# Side-chain swaps in a nanobody against ketosteroid isomerase

Target, ketosteroid isomerase from Mesorhizobium: MCEASPDLPELYAENTSVVHPFDPLKRPELVGREALRRHFGAMKGTPTIRLEPTNIHVHETADPEVIVAEFSYAGHVIESGEAVSYPCIFVMRVRNGEIVESRDYVDHVGSAEARGMLSDLMEKIRQKRLTSSANAG

Starting nanobody, numbered sequentially rather than by an antibody scheme: QVQLQESGGGLVQAGGSLRLSCAASGSISDFEDVGWYRQAPGKQRELVAVISSGGANYADSVKGRFTISRDNAKNTVYLQMDSLRPEDTAVYYCNALGGYSPFFFYWGQGTQVTVSS

Co-folded model of the target and the binder:
């Protein structure tokens, strides 16, 4: 499971599924490798924080396809140099060397706080709760 | 680095219409949510409309009058504002949300909309 490839979408099966169960914005499942490419593409343009996975512990389960990876993202805020660390647990099903589904339990609030975005996050949560669910596309 | 640029604001009489545009320097298809917020004098910034893979969502105060749409080929998000009211007067900001860990908020500089009675 621990691959060092910078080409993260290629670790996933074409028909993969990724969810973030702790996402306070309740954003939808990422379905398929192409959705992951868009997700990772959005992250390339604005580094305000430099993070690496650290303290990685991989746990096998009774299901040989399923692993649990515990780790922390750790690093620093680029402008201030302030140290940042927040924990993650990924529960993944791996088949034929590819991730076919993943539940990514992430400290989204801790990440937002470390990056000075907590007020923006709280505003978005509040506003989404107030908006109508009608789709007028 | 992604930059967002709003245009289309101005002065309009009540009952009139405006169309706001938000042009992105990067690909807006890479973002989960792209949308519009507004801030009136003395008030907190509030969500107006957002478009995502699951469709569009609107604040109750603008539902039925405003329509958000996306043109991925032009890398632009639009807000069609019809039946404008004086209480719609505000600075309107484009916003894009991407990523999950970490996530990113990108904001434009804003465009003024003034609705006279």
């Amino acid at each position: 499971m621990c691959e060092a490839s910078p080409d993260l979408p290629e670790l996933y099966a074409e028909n993969t599924s990724v969810v973030h169960p702790f996402d306070p914005l309740k954003r939808p499942e990422l379905v398929g490798r192409e959705a992951l490419r868009r997700h990772f593409g959005a992250m390339k343009g604005t580094p305000t924080i430099r993070l690496e996975p650290t303290n990685i512990h991989v746990h096998e389960t009774a299901d040989p396809e399923v692993i649990v990876a515990e780790f922390s993202y750790a690093g620093h805020v680029i402008e201030s140099g302030e140290a940042v660390s927040y924990p993650c647990i990924f529960v993944m099903r791996v088949r034929n060397g590819e991730i076919v589904e993943s539940r990514d339990y992430v400290d989204h609030v801790g990440s937002a706080e470390a990056r000075g975005m907590l007020s923006d996050l709280m505003e978005k949560i509040r506003q989404k709760r107030l908006t109508s669910s009608a789709n007028a596309g | 680095q992604v930059q967002l640029q709003e245009s289309g604001g101005g002065l309009v009489q009540a009952g009139g219409s405006l169309r706001l545009s938000c042009a992105a320097s990067g690909s807006i298809s890479d973002f989960e949510d792209v949308g519009w917020y507004r801030q009136a004098p003395g008030k907190q910034r509030e969500l107006v409309a957002v478009i995502s893979s699951g469709g569009a969502n609107y604040a109750d105060s603008v539902k039925g009058r405003f329509t958000i749409s996306r043109d991925n080929a032009k890398n632009t998000v639009y807000l069609q504002m019809d039946s404008l009211r004086p209480e719609d007067t505000a600075v309107y900001y484009c916003n894009a949300l991407g990523g999950y860990s970490p996530f990113f908020f990108y904001w434009g500089q804003g465009t003024q909309v003034t609705v006279s009675s």

Every structure and outcome here comes from computational prediction, not from measurement.

## Round 1

What follows from D33E, V50A, Y100F and F104L in the starting binder, our first reference? D33 forms salt bridges with target K124 and K128, and V50 grazes K124. In CDR3, Y100 lies against target H20, R27, L30 and H39 and hydrogen-bonds to the P28 backbone, while F104 rests on target M43 and T46.

Prediction: The swaps are about neutral, so the reference stays. F100 keeps its packing but loses the P28 bond, L104 meets target A42 and M43, E33 bridges only to K124, and A50 loses contact. Binder E32 gains a salt bridge to target R27, which may offset the losses.

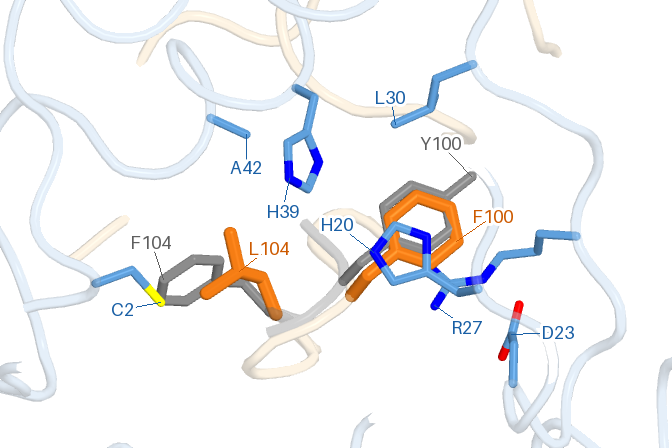
Y100F and F104L near target H20, H39 and A42, with old side chains gray, new ones orange and target residues blue. Here and below, any dashes link polar atoms that lie close in one sampled model; some don't hold up in repeat predictions, and the text doesn't count them.

## Round 2

How do S29T and Y100R fare? S29 in CDR1 has no steady partner, and Y100 sits among target H20, R27, L30 and H39.

Prediction: The pair is beneficial and becomes the reference. R100 keeps tyrosine's contacts and adds a hydrogen bond to target H20, despite the nearby positive charge of R27. T29 brushes target R38, and binder E32 gains a salt bridge to R27. Arginine's long stem and polar tip may suit this site, though neither swap is tested alone.

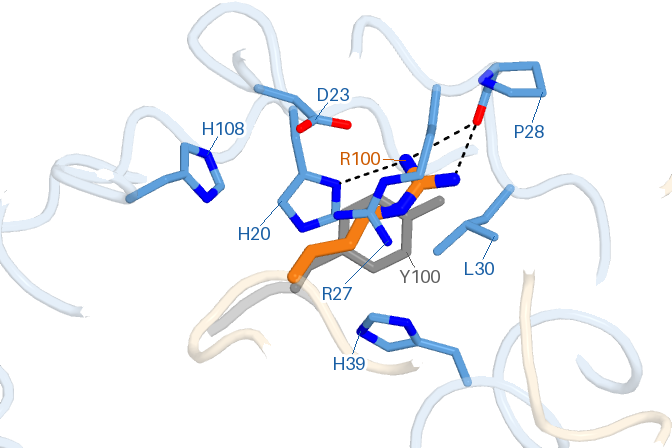
Y100R among target H20, R27, P28 and H39.

## Round 3

What do Y58Q, S101R, F104M and Y106G do? Y58 makes no lasting contact, S101 meets target V106, F104 rests on target M43, and Y106 skims target A42.

Prediction: The variant scores far below the reference and is dropped. It has no reliable placement, so contacts cannot explain the fall.

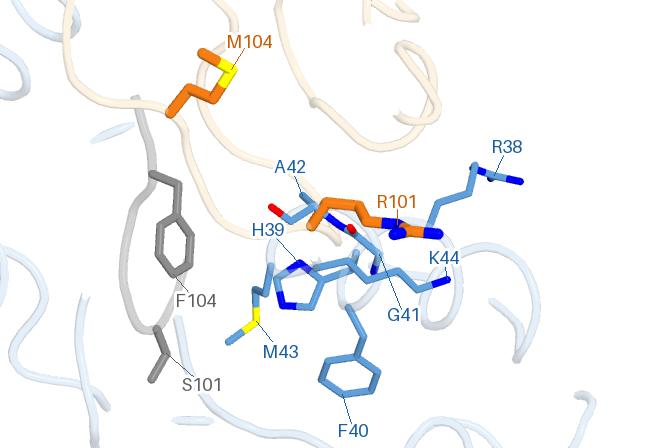
F104M and S101R overlaid on the earlier pose, near target H39, F40 and M43.

## Round 4

What happens when D30G, E32D and F105L shorten three side chains? D30 touches target R38, G41 and A42, E32 pairs with target R27, and F105 covers target M117, D120, L121 and K124.

Prediction: Computed binding is improved, and this becomes the reference. G30 only grazes the target, D32 keeps the salt bridge, and L105 gives up L121. Binder F103 moves from target P24, L25 and R27 to A112 and M117. The smaller leucine may let that ring settle against these nonpolar helix residues.

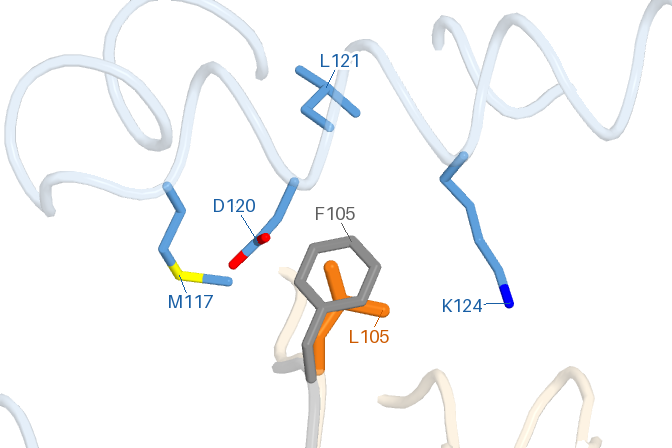
F105L beside target M117, D120, L121 and K124.

## Round 5

How does the calculation treat D32A, R100F and F104L? D32 pairs with target R27, R100 hydrogen-bonds to target H20 and the P28 backbone, and F104 contacts target M43 and I49.

Prediction: It strongly disfavors them, and the reference stands. A32 loses the salt bridge, F100 trades hydrogen bonds for packing that reaches target V18, L36 and F40, and L104 touches target M43 and R115. Extra nonpolar contact apparently cannot replace the polar links.

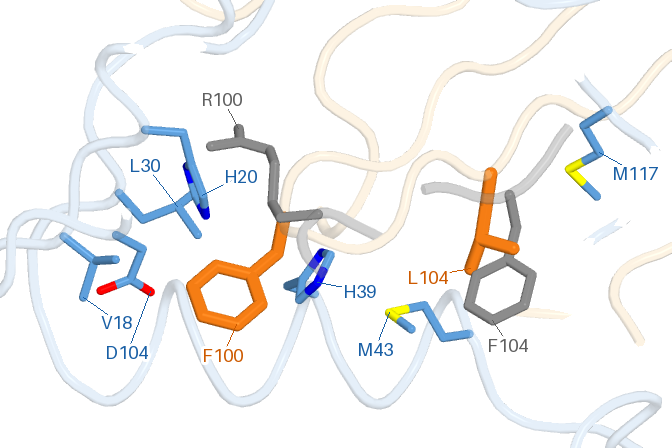
R100F and F104L with target V18, H20, H39 and M43.

## Round 6

What comes of enlarging two CDR3 residues with S101Y and F104W? The serine touches target V106, and the phenylalanine target M43 and I49.

Prediction: The pair is strongly deleterious and is not kept. No dependable complex emerges. Perhaps the loop, in this sequence, cannot accommodate both larger side chains.

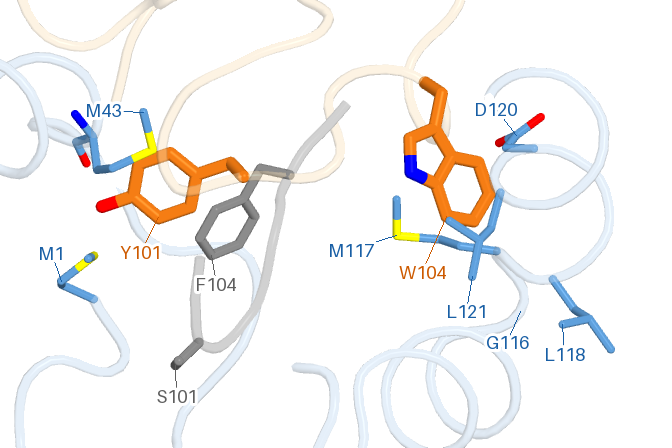
S101Y and F104W overlaid on the earlier pose, near target M43, M117 and L121.

## Round 7

What if T29S, G30D and R100Y restore three starting residues? T29 and G30 lightly touch the target helix around R38, while R100 hydrogen-bonds to target H20.

Prediction: Modelled binding is reduced, so the reference holds. S29 still grazes target R38, and D30 lies against R38 and A42. Y100 packs much as arginine does but lacks the H20 bond, a plausible part of the cost.

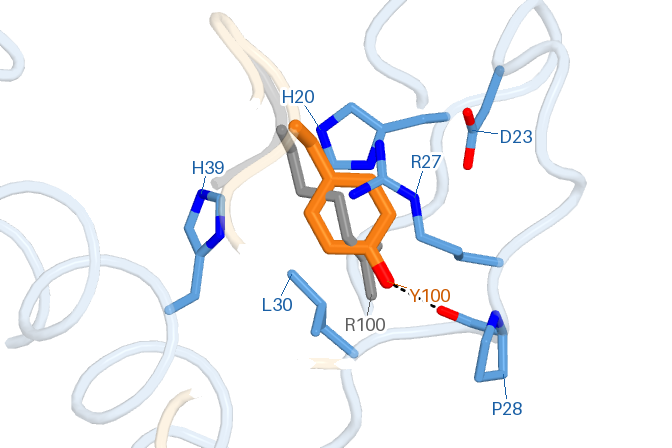
R100Y beside target H20, D23, R27 and H39.

## Round 8

And if T29S and R100Y come with L105F instead? T29 borders target R38, R100 bonds to target H20 and P28, and L105 contacts target M117, D120 and K124.

Prediction: This set scores far below the reference and is discarded. Y100 makes neither bond, and F105 regains target L121. Binder F103 leaves target A112 and M117 for P24, R27 and H108, largely undoing its move in round 4. This suggests that position 105 influences where F103 sits.

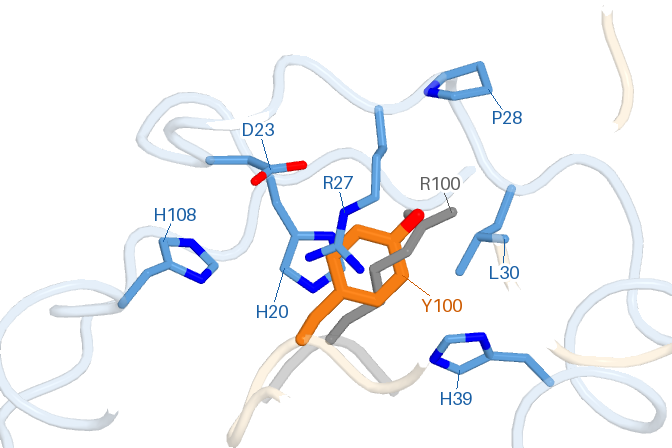
R100Y with target H20, P28, H39 and H108.

## Round 9

What is the effect of G99N and F104L? The G99 backbone hydrogen-bonds to target R27, and F104 leans on target M43 and I49.

Prediction: Expected binding is sharply reduced, and neither swap is kept. The binder's position is uncertain. Glycine may allow a loop shape that asparagine resists, but the smaller residue at 104 could also matter.

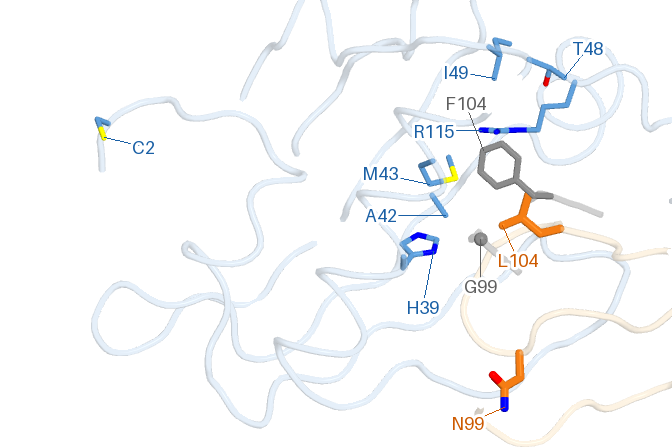
F104L and G99N near target H39, M43 and I49.

## Round 10

Where do D33N and N57F leave the design? D33 forms a salt bridge with target K124, while N57 in CDR2 touches target T131 and hydrogen-bonds to N135.

Prediction: It scores far below the reference, which remains. No trustworthy pose shows why, although the swaps remove a negative charge and a hydrogen-bonding amide, both of which have target partners.

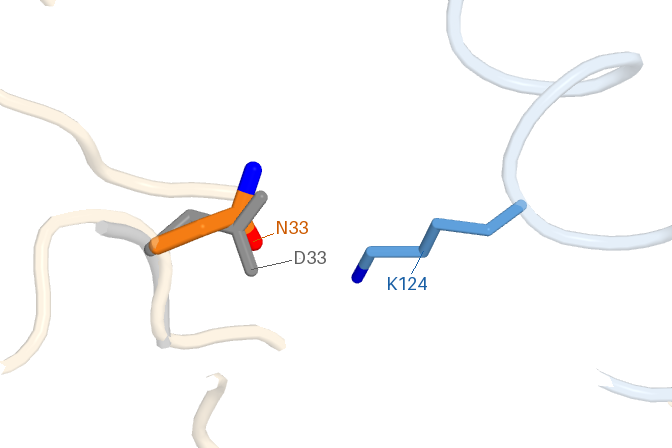
D33N overlaid on the earlier pose, beside target K124.

## Round 11

How do S53N and S101Y perform together? S53 in CDR2 just reaches target P28, and S101 sits against target V106.

Prediction: The calculation heavily disfavors them, leaving the reference in place. N53 loses contact, while Y101 meets target Y73, V106 and H108. Binder P102, F104 and L105 lose target L51, I49 and M117, respectively, so fitting the tyrosine here may displace the rest of the loop.

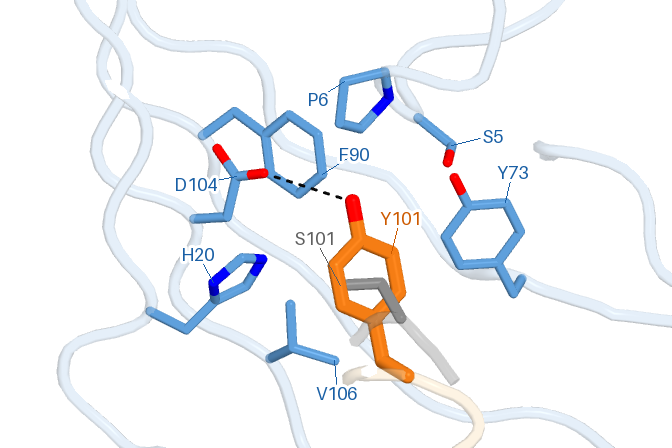
S101Y among target Y73, F90, D104 and V106.

## Round 12

What about S53N with P102V? S53 brushes target P28, and P102 nestles against target C2, L51 and R115.

Prediction: These swaps are strongly deleterious and are set aside. Without a reliable pose the cause is unclear. Valine loosens the backbone restraint of proline, but S53N could equally be responsible.

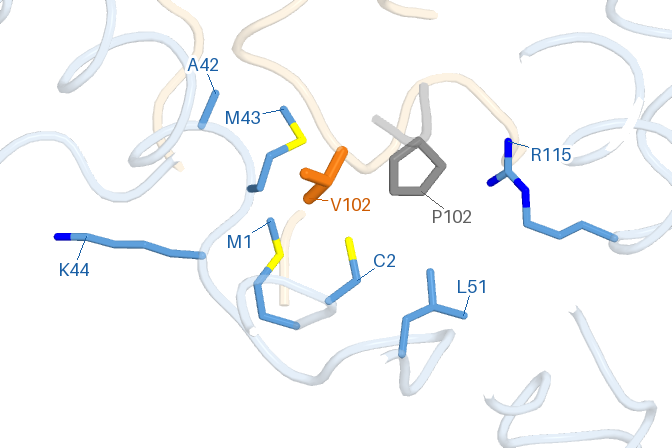
P102V overlaid on the earlier pose, near target C2, L51 and R115.

## Round 13

What do F31A, D32N and D33N do in CDR1? F31 lies on target A42, and the two aspartates pair with target R27 and K124.

Prediction: Computed binding is greatly reduced, and the reference stays. The binder docks differently, with A31 and N32 lacking steady partners and N33 bonding to the backbone of target G97. The lost charges and ring probably help orient the nanobody.

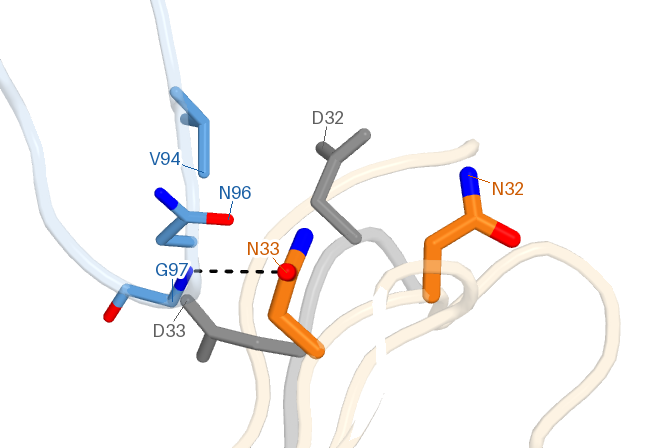
D33N and D32N near target V94, N96 and G97, with the old binder overlaid on the new pose.

## Round 14

What results from S27P, S101Y, P102V and F104W? S27 grazes target A42, S101 touches target V106, P102 meets target C2, L51 and R115, and F104 contacts target M43 and I49.

Prediction: The combination scores above the reference and replaces it. Y101 fits among target F40, Y73, F90 and V106, hydrogen-bonds to H20 and D104, and bonds through its backbone to Y86. Tyrosine's ring and hydroxyl seem well matched to this aromatic pocket with polar groups inside. V102 keeps proline's partners, W104 retains target M43, and P27 still only grazes A42. The backbones of binder R45 and L47 gain bonds to target Q127.

Round 6 tests S101Y and F104W on the same reference, so S27P, P102V or both make the difference. Plausibly, removing the neighboring proline lets Y101 seat fully.

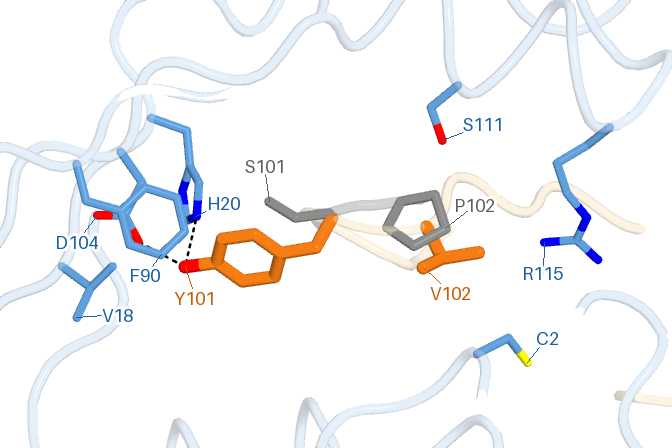
S101Y and P102V with target C2, H20, F90, D104 and R115.

## Round 15

How are S53A, R100F and Y101F judged? S53 skims target P28, R100 hydrogen-bonds to target H20, and Y101 bonds to target H20 and D104.

Prediction: They are strongly disfavored and not carried forward. A53 loses contact, and both phenylalanines lie against target V18 and H20 without those bonds. The pose shifts, breaking the framework bonds to target Q127. Rings alone seem unable to hold the loop in register.

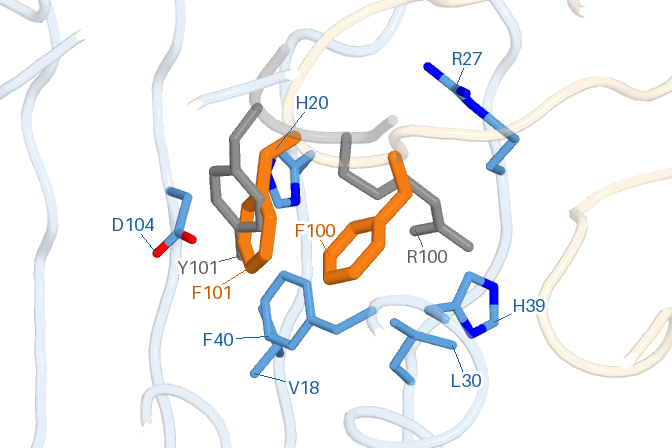
Y101F and R100F among target V18, H20, F40 and D104.

## Round 16

What follows from D32N, S53M and G99E? D32 pairs with target R27, S53 brushes target P28, and G99 lightly touches target R27 and H39.

Prediction: The variant scores far below the reference and is dropped. Its placement is unreliable, so a lost salt bridge and crowding at position 99 are only possible explanations.

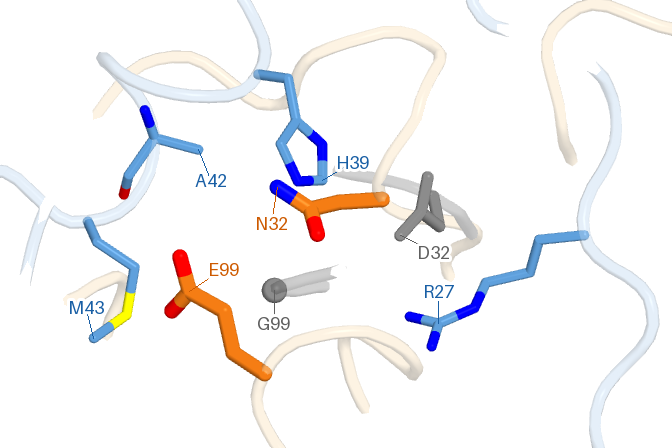
G99E and D32N overlaid on the earlier pose, near target R27 and H39.

## Round 17

How do G30Q, A56F, R100M and Y101K fare? G30 skirts target R38, H39 and A42, A56 grazes target N135, R100 bonds to target H20, and Y101 fills the aromatic pocket.

Prediction: Modelled binding is greatly reduced, and the reference holds. No convincing pose is found. Losing arginine's polar tip and tyrosine's ring may contribute, but the four effects cannot be separated.

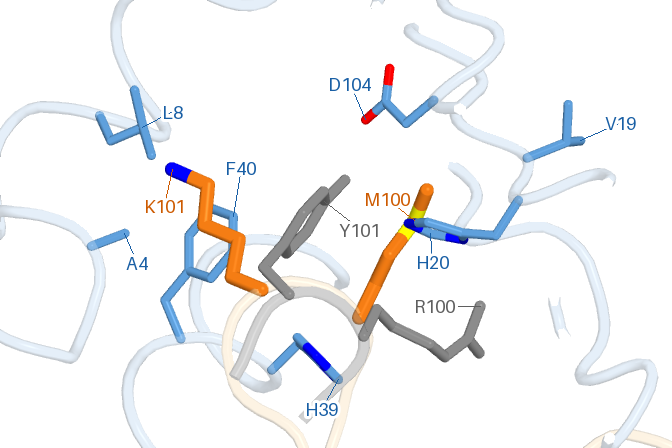
Y101K and R100M overlaid on the earlier pose, near target H20, F40 and D104.

## Round 18

What do G99A and W104Y bring? G99 just reaches target R27 and H39, and W104 rests on target M43.

Prediction: The pair is deleterious, so the reference stays. A99 makes a backbone hydrogen bond to target R27, while Y104 leaves M43 for target R115 and M117. The framework bonds to target Q127 disappear, which may outweigh the gains.

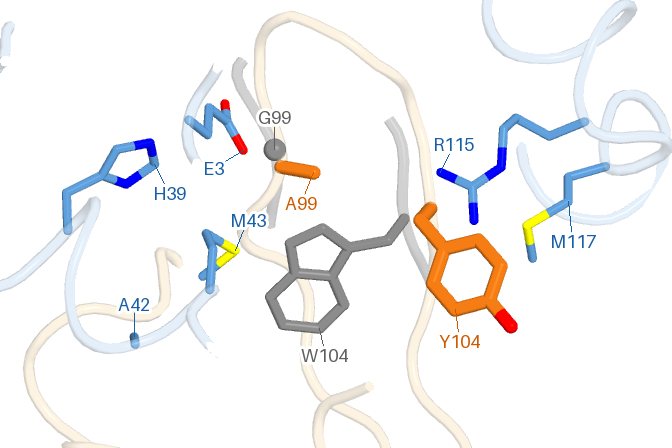
W104Y and G99A with target H39, M43, R115 and M117.

## What this target wants from a binder

The best design comes from round 14 and scores far above the start, with a confidently predicted interface. It carries S27P, S29T, D30G, E32D, Y100R, S101Y, P102V, F104W and F105L.

Its sequence: QVQLQESGGGLVQAGGSLRLSCAASGPITGFDDVGWYRQAPGKQRELVAVISSGGANYADSVKGRFTISRDNAKNTVYLQMDSLRPEDTAVYYCNALGGRYVFWLYWGQGTQVTVSS

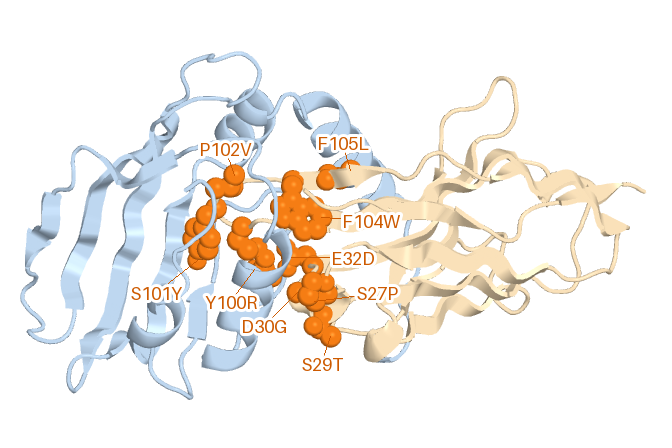
The final complex, with the target pale blue, the binder pale orange and side chains that differ from the start as orange spheres.

The predictions favor a CDR3 that combines packing with hydrogen bonds, though every preference is inferred from grouped swaps. Arginine at 100 reaches target H20, and tyrosine at 101 fills the aromatic pocket beside target D104. That tyrosine is favored only in the company of binder P27, V102 and W104. Nonpolar side chains complete the loop: V102 against target L51, F103 against A112 and M117, W104 against M43, and a modest leucine at 105 along the helix bearing target K124.

Around this core, the calculation favors acidic residues at binder 32 and 33, facing target R27 and K124, and a pose that keeps framework R45 and L47 bonded to target Q127. It disfavors combinations that neutralize those acids, enlarge G99, replace R100, or strip the hydroxyl or ring from Y101.